# Side-chain requirements for an antibody against glycine cleavage system H protein

A surface that mixes oily and charged side chains poses two problems for a binder, which must cover the nonpolar groups closely while leaving each charge with a partner or with access to water. The site considered here, on a bacterial glycine cleavage system H protein, is such a surface, assembled from helices, strands and loops.

Target sequence: MAQYEIPQGLYYTRDHAWVKVEGNTIRIGITDFMQKLAGEITFIRIPRVGKTLAAGATLSSIQSGKWAGKIQVPLAGKVLAVNSELPGNPKLLNSDSYGAGWICVMEPDNLAAGLQDLIHGDDADKFFTEEHAKFAKPE

Starting antibody Fv: VH: EVQLVQSGAEVKKPGSSVKVSCKASGYTSTTGIIHWVRQAPGQGLEWIGEILIKFGWVKYNQKFKDRATLTVDKSTSTAYMELSSLRSEDTAVYYCARSGFREEERILKVWGQGTLVTVSS VL: DIQMTQSPSSVSASVGDRVTITCKASQSISTNLAWYQQKPGKSPKLLIYKAGTLASGVPSRFSDSGSGTDFTLTISSLQPEDFATYFCQQSLDSPWTFGGGTKVEIK

Folding the sequences together gives this model.
């Protein structure tokens, strides 16, 4: 059942953002599940360095051959760095969603409190299993 | 069985907006894609756009991109199509229809009953 | 946009007749074609998709053929409930587009 990559040591939102803790900062991207549902991504607008964002606000806009949509901020905080490679090569979101396809690094307002609301560990395995089951059934 | 039930007929003035609802009943309301298609009186079918229920991602027919807005409310299993700056040629029956998200399931399998929108002064 | 040209616009037929309807795409759509039936005052109903697959509950008298640009819907022996308007539709590329329809009428 594990068609999608689920790396160890990450936190996840229910909207399929991943969060990697790097000291006092977080790195953010989209899950393998999300990029597969989106299809080939042809456009992304990345956030501006220095911007303060609330949880649930728009982190990025994306377009694929199938869709236009938004990626939501997982934790409130300030944008410290962005992946400047993405606008010129949005396919990185598809080919290396957990690595080179990272979107931004943020300094969260409250890292410890923010992480308590995120999915990780065994809960992540359960979450992805349930998500796969919902979308694996024929209609 | 999955059913799509749409809001009732509307009469609108030119320049106004309309928001048509499409409520899903049954098991599959949170997975898949809701499409919007209209049919002017005595005419064929015209695809307006689609929305992926899971994430609220949209794709519009370019003809409607500046006037149509598709949304979903997952808590009520209801999709919406709002059309602004109405003109008399927007008079039509507006249908919602559901397809699956996988490529082999992108077919308009279940249709709502239609909503007549009449635009007249 | 991919234009779907459907012919004829109408056909008069009797119960038991064989009816054929053609649909031509302005560019190749491979097998990404569906057929719908619509009766007056009703929403469309899916008949056939992916050029050859009958939807659930659709009688075997309905079939289609074709790939690429030229497609045909056939009703092998017309029944009273088959008098309706038929539409083809391509789903390869946005916007999804429909043929202009073929009204099948009682002779």
């Amino acid at each position: 059942m594990a068609q999608y990559e689920i790396p160890q040591g990450l936190y996840y939102t229910r909207d399929h953002a991943w969060v990697k803790v790097e000291g006092n900062t977080i790195r953010i991207g989209i899950t393998d599940f999300m990029q597969k549902l989106a299809g080939e991504i042809t456009f992304i607008r990345i956030p501006r360095v220095g911007k303060t964002l609330a949880a649930g606000a728009t982190l990025s806009s994306i377009q694929s051959g199938k869709w236009a949509g938004k990626i939501q901020v997982p934790l409130a905080g300030k944008v410290l760095a962005v992946n400047s490679e993405l606008p010129g090569n949005p396919k990185l979101l598809n080919s290396d969603s957990y690595g080179a396809g990272w979107i931004c690094v943020m300094e969260p307002d409250n890292l410890a409190a923010g992480l308590q609301d995120l999915i990780h560990g065994d809960d992540a395995d359960k979450f992805f299993t349930e998500e796969h089951a919902k979308f694996a059934k024929p209609e | 069985e999955v059913q799509l039930v749409q809001s009732g007929a509307e009469v609108k003035k030119p320049g106004s907006s309309v928001k048509v609802s499409c409520k899903a009943s049954g098991y599959t309301s949170t997975t898949g894609i809701i499409h919007w298609v209209r049919q002017a009186p005595g005419q064929g079918l015209e695809w307006i756009g689609e929305i992926l229920i899971k994430f609220g991602w949209v794709k519009y027919n370019q003809k409607f991109k500046d006037r149509a807005t598709l949304t979903v409310d997952k808590s009520t299993s209801t999709a919406y199509m709002e059309l602004s700056s109405l003109r008399s040629e927007d008079t039509a029956v507006y249908y919602c229809a559901r397809s699956g998200f996988r490529e082999e399931e992108r077919i308009l399998k279940v249709w709502g009953q239609g909503t007549l929108v009449t635009v007249s002064s | 946009d991919i234009q779907m040209t459907q012919s004829p616009s109408s056909v008069s037929a009797s119960v038991g007749d064989r009816v054929t309807i053609t649909c031509k795409a302005s560019q190749s759509i491979s097998t990404n074609l569906a057929w719908y039936q619509q009766k007056p005052g009703k929403s469309p109903k899916l008949l056939i998709y992916k050029a050859g697959t009958l939807a659930s509950g659709v009688p075997s008298r309905f079939s289609d053929s074709g790939s690429g640009t030229d497609f045909t819907l056939t009703i092998s022996s017309l029944q009273p409930e088959d008098f309706a308007t038929y539409f083809c539709q391509q789903s390869l590329d946005s916007p999804w587009t429909f043929g202009g329809g073929t009204k099948v009428e009682i002779k």

All structures and binding effects described here are computed predictions, and none has been measured. Residues are numbered sequentially along each chain, without an antibody numbering scheme. Each round mutates the template, meaning the best design so far, and is judged against it.

## CDR-H2 and the base of CDR-H3

The first round combines heavy-chain Phe55→Ala + Val58→Asp. Phe55 rests against target Asp15 and His16, while Val58 shares a backbone hydrogen bond with target Ala68. Assuming the binder acquires both mutations, the complex is predicted to be far less stable. No reliable bound structure emerges. Loss of the ring or the added charge could be responsible, and the pair does not separate them.

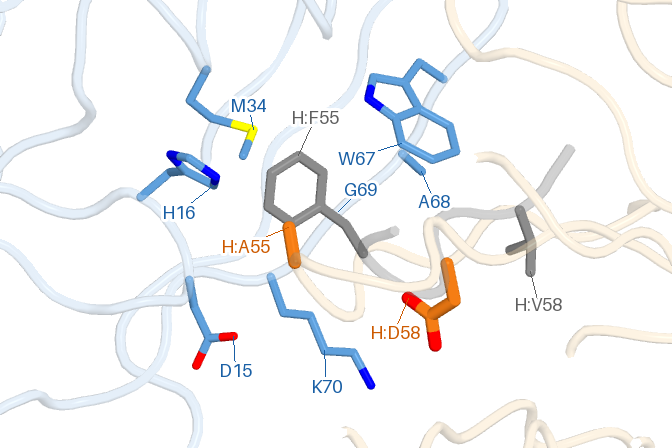
Heavy-chain Phe55→Ala + Val58→Asp near target Asp15, His16 and Ala68, with old side chains in gray, new ones in orange and target residues in blue. Here and below, any dashes link polar atoms that lie close in one sampled model; the discussion ignores those that don't recur across predictions.

Heavy-chain Phe55→Ser alters the contact with target Asp15 and His16 on its own. In predicted binding, it greatly underperforms the template. Its contacts cannot be assigned with confidence, but a small polar side chain probably cannot cover the surface that the phenyl ring does.

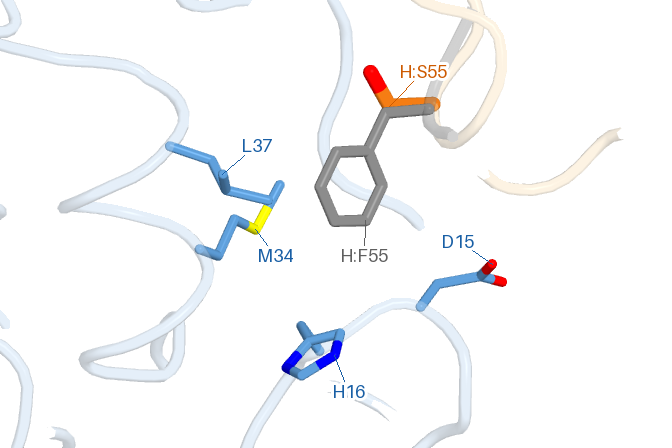
Heavy-chain Phe55→Ser, laid onto the template's pose, beside target Asp15, His16, Met34 and Leu37.

Heavy-chain Arg98→Ile replaces a CDR-H3 residue that forms a salt bridge with target Glu139. Modeling suggests that the binder retains about the same affinity, and the template stays. Ile98 makes no lasting target contact, and heavy-chain Glu105 also loses its hold on target Glu139. Contacts with this terminal, presumably mobile residue may be worth little.

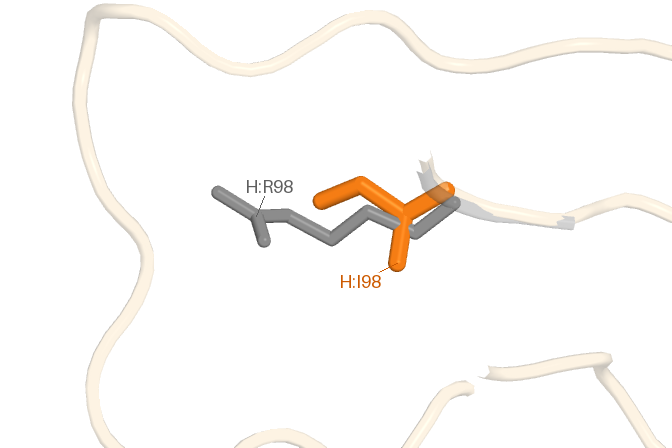
Heavy-chain Arg98→Ile, with the old binder laid onto the new pose and no target residue near enough to draw.

The next round pairs heavy-chain Glu50→Arg + Trp57→Tyr. Both original residues touch target Trp67, and Trp57 also reaches target Met34, Ala38 and Gly69. The variant is expected to be much less able to bind. It has no dependable placement on the target, so the smaller ring and the charge reversal both remain possible causes.

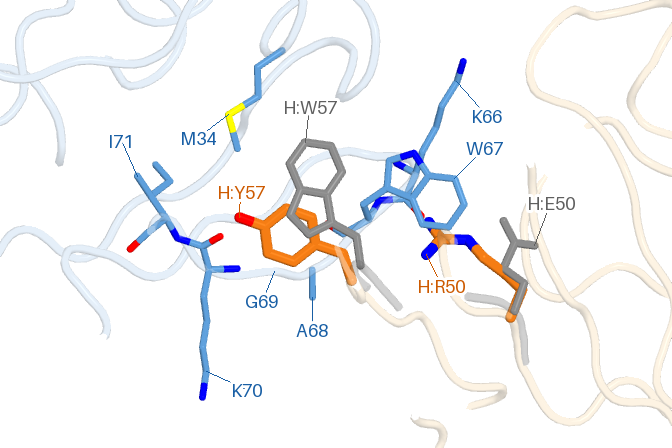
Heavy-chain Glu50→Arg + Trp57→Tyr, laid onto the template's pose, near target Met34, Lys66, Trp67 and Gly69.

## Around the target's C-terminal tail

Heavy-chain Glu105→Val + Arg106→Phe changes adjacent CDR-H3 residues. Glu105 lies against target Pro138 and Glu139 and hydrogen-bonds to the latter's backbone, whereas Arg106 has no consistent target partner. Per the model, the pair probably lowers affinity sharply. The bound geometry is uncertain, although exchanging two charged residues for hydrophobic ones could plausibly reshape the loop.

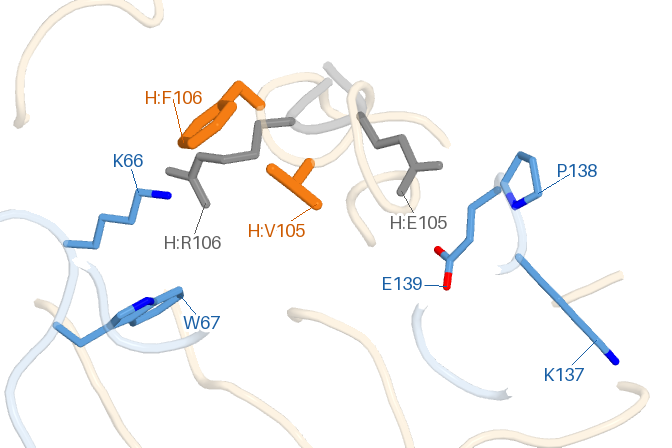
Heavy-chain Glu105→Val + Arg106→Phe, laid onto the template's pose, with target Lys66, Trp67 and Lys137 to Glu139.

Heavy-chain Thr28→Lys lengthens a CDR-H1 side chain that has no regular contact with the target. The predicted outcome is a complex of essentially unchanged stability, and the mutation is not kept. Lys28 hydrogen-bonds to the backbone of target Lys137 and forms a salt bridge with target Glu139, which loses its hydrogen bond to heavy-chain Thr31. The gains may offset the loss, or these polar contacts may simply be weak in water.

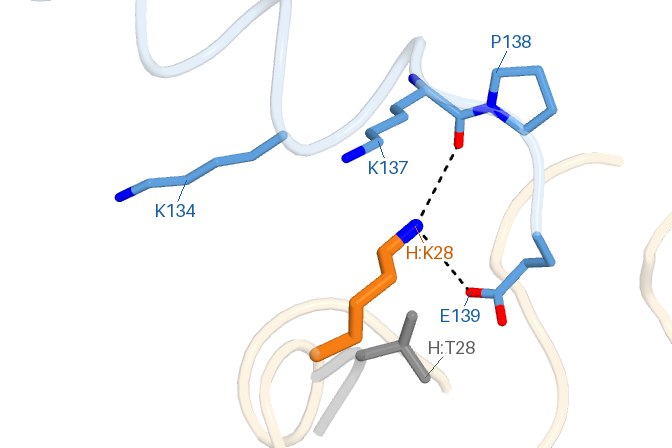
Heavy-chain Thr28→Lys beside target Lys134, Lys137, Pro138 and Glu139.

## In and around the hydrophobic patch

Heavy-chain Trp57→Leu replaces the indole that spans target Met34, Ala38, Trp67 and Gly69. With this mutation, the complex is expected to be far less stable. No trustworthy bound arrangement results. Leucine is also hydrophobic, so the position seems to need the breadth and flatness of tryptophan.

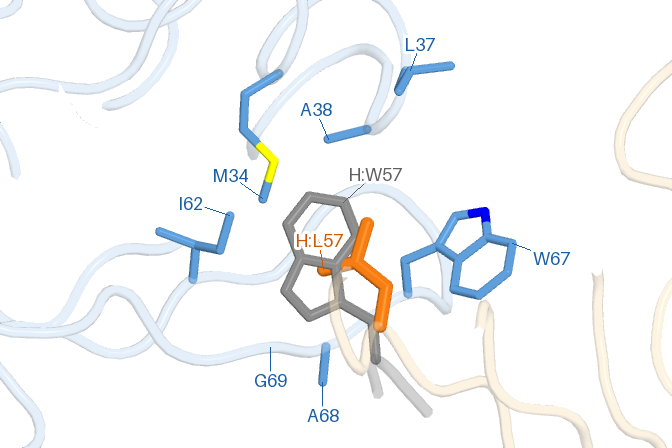
Heavy-chain Trp57→Leu among target Met34, Leu37, Ala38, Ile62 and Trp67.

Heavy-chain Ser99→Tyr introduces a ring at a CDR-H3 position with no persistent target contact. Its computed standing is far below the template's. Contacts offer no explanation, since the variant cannot be placed reliably, but the added bulk may disturb the antibody's own loop packing.

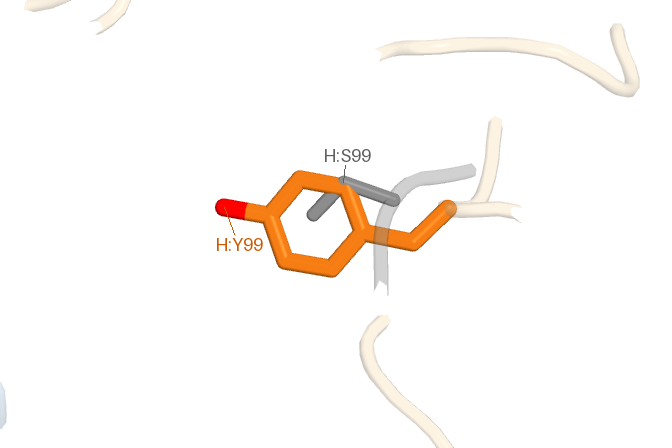
Heavy-chain Ser99→Tyr, with no target residue close enough to be shown.

Heavy-chain Val58→Tyr alters a residue that meets target Ala68 through a hydrogen bond between backbones. Modeling suggests that the binder gains affinity, and this variant becomes the template. Tyr58 keeps the bond and also packs against target Ala68, which probably reinforces the backbone pairing. Elsewhere, heavy-chain Phe55 reaches target Phe135, while heavy-chain Thr31 loses its bond to target Glu139 and heavy-chain Trp57 leaves target Gly69.

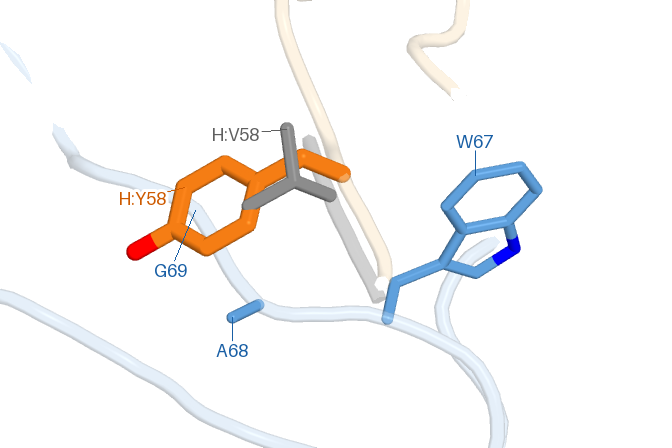
Heavy-chain Val58→Tyr alongside target Trp67, Ala68 and Gly69.

Heavy-chain Phe101→Pro removes an aromatic ring that lies against target Leu37 and Phe135. The variant is predicted to be about as able to bind, so the template stands. Pro101 touches only target Phe135. Heavy-chain Leu52 now meets target Leu37, and heavy-chain Trp57 trades that residue for target Ile62 and Ala68. Such repacking may compensate for the missing phenyl group.

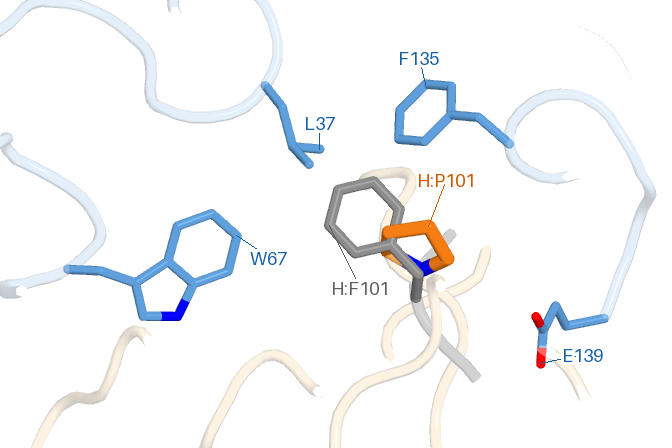
Heavy-chain Phe101→Pro with target Leu37, Trp67, Phe135 and Glu139.

Heavy-chain Gly32→Arg + Tyr58→Leu changes a glycine that grazes target Glu139 and the tyrosine resting on target Ala68. Per the model, the pair probably lowers affinity by a wide margin. Arg32 forms a salt bridge with target Glu139, while Leu58 keeps the backbone bond but loses the packing. That loss, or strain from replacing glycine, may outweigh the new contacts.

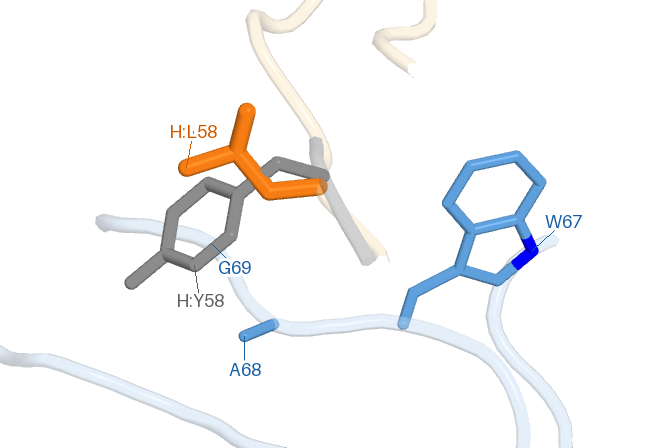
The heavy-chain Tyr58→Leu mutation beside target Trp67, Ala68 and Gly69.

Heavy-chain Phe101→Val returns to the ring that contacts target Leu37 and Phe135. The computed outcome is a more stable complex, and the mutation joins Tyr58 in the template. Val101 only brushes target Leu37, Trp67 and Phe135. Heavy-chain Leu52 and Trp57 reach target Leu37 and Ile62 respectively, and heavy-chain Glu50 gains a hydrogen bond to target Trp67. Proline allows similar repacking without a predicted gain, so smaller size is an incomplete explanation. The extra hydrogen bond or valine's less constrained backbone may make the difference.

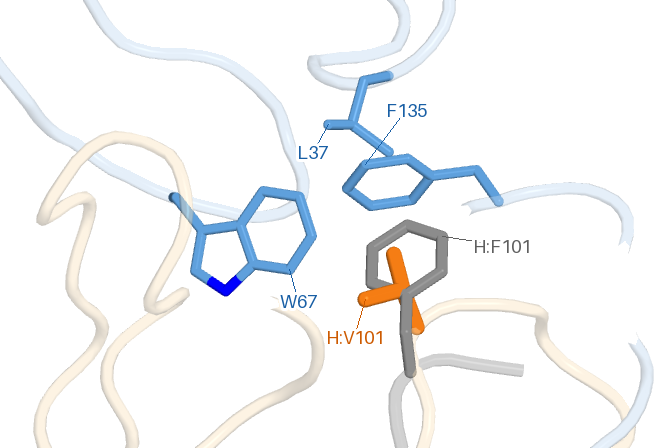
Heavy-chain Phe101→Val near target Leu37, Trp67 and Phe135.

## The C-terminal helix and the strand edge

Heavy-chain Lys54→Tyr + Tyr58→Val involves both regions. Lys54 forms a salt bridge with target Glu131 and leans on target Phe135, while Tyr58 covers target Ala68. If the binder acquires both mutations, the complex is predicted to be much less stable. Tyr54 hydrogen-bonds to target Glu131 and still touches target Phe135, but the ion pair is gone, and Val58 retains only the backbone bond. Undoing the earlier gain at position 58 probably contributes, leaving the share of Tyr54 unknown.

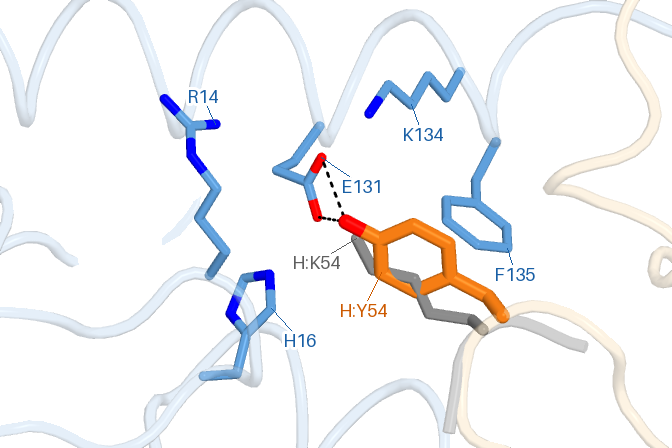
The heavy-chain Lys54→Tyr mutation with target Arg14, His16, Glu131, Lys134 and Phe135.

Heavy-chain Tyr58→Asn changes only the residue bonded to and packed against target Ala68. In the predictions, it underperforms the template. The backbone bond survives, but the packing disappears, as does the hydrogen bond between heavy-chain Glu50 and target Trp67. Together with the valine comparison, this suggests that the ring adds something the backbone cannot supply.

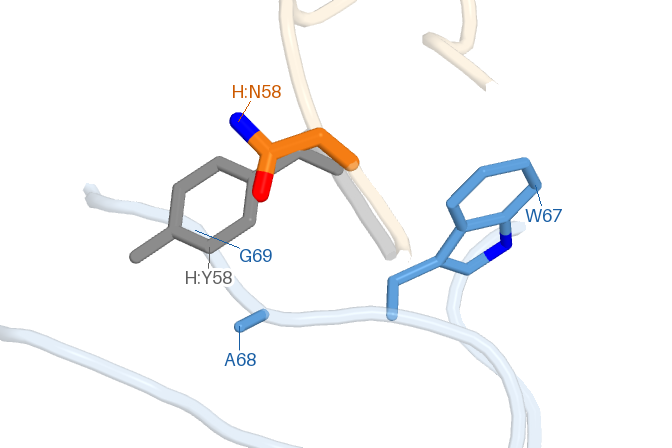
Heavy-chain Tyr58→Asn next to target Trp67, Ala68 and Gly69.

Heavy-chain Thr30→Asp + Thr31→Ala alters two CDR-H1 residues. Thr30 has no stable target contact, and Thr31 lies against target Lys134 and Phe135. Modeling suggests a gain in affinity, and both mutations are kept. Ala31 preserves the packing, and Asp30 forms a salt bridge with target Lys134, although it also approaches the like charge of target Glu131. Heavy-chain Ser29 now touches target Lys134, and heavy-chain Trp57 bonds to the backbone of target Lys70, while heavy-chain Lys74 loses a salt bridge with target Asp15. The new ion pair is a plausible source of the gain, but neither mutation is tested alone.

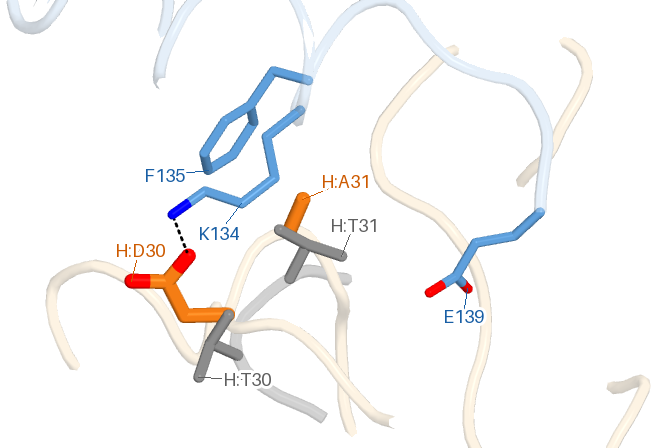
Heavy-chain Thr30→Asp + Thr31→Ala beside target Lys134, Phe135 and Glu139.

## The interface as a whole

The best design of the series carries heavy-chain Thr30→Asp + Thr31→Ala + Val58→Tyr + Phe101→Val. It is predicted to bind far better than the starting design, through a confidently modeled interface with no light-chain contacts.

Final sequence: VH: EVQLVQSGAEVKKPGSSVKVSCKASGYTSDAGIIHWVRQAPGQGLEWIGEILIKFGWYKYNQKFKDRATLTVDKSTSTAYMELSSLRSEDTAVYYCARSGVREEERILKVWGQGTLVTVSS VL: DIQMTQSPSSVSASVGDRVTITCKASQSISTNLAWYQQKPGKSPKLLIYKAGTLASGVPSRFSDSGSGTDFTLTISSLQPEDFATYFCQQSLDSPWTFGGGTKVEIK

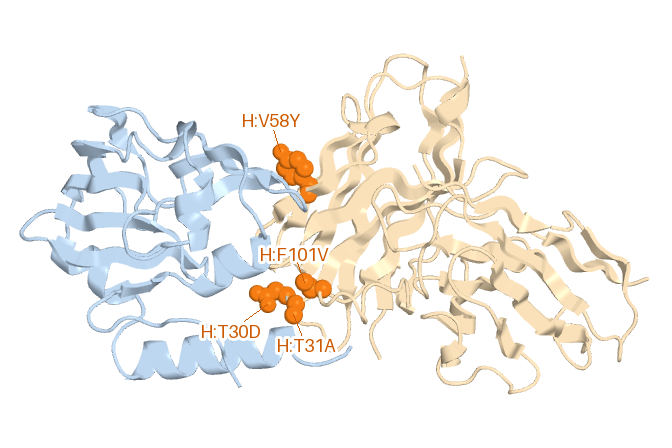
The whole final complex, with the target in pale blue, the binder in pale orange and side chains that differ from the start as orange spheres.

The predictions favor an interface carried by aromatic residues in heavy-chain CDR-H2. Phe55 covers target Asp15, His16, Met34 and Leu37, Trp57 spreads across the patch around target Met34 and Trp67, and Tyr58 adds packing to a backbone bond with target Ala68. Heavy-chain Glu50 and Leu52 support this core at target Trp67, and compact valine is preferred to phenylalanine or proline at heavy-chain position 101. Along the target's helix, the favored design pairs heavy-chain Lys54 with target Glu131 and heavy-chain Asp30 with target Lys134, beside a small heavy-chain Ala31, although the evidence for these three comes only from paired mutations.

The predictions argue against smaller side chains at heavy-chain positions 55, 57 and 58, a bulky ring at 99, and a hydrophobic pair at 105 and 106. They show little benefit from salt bridges to the target's terminal Glu139, and favor keeping the aromatic core closely packed.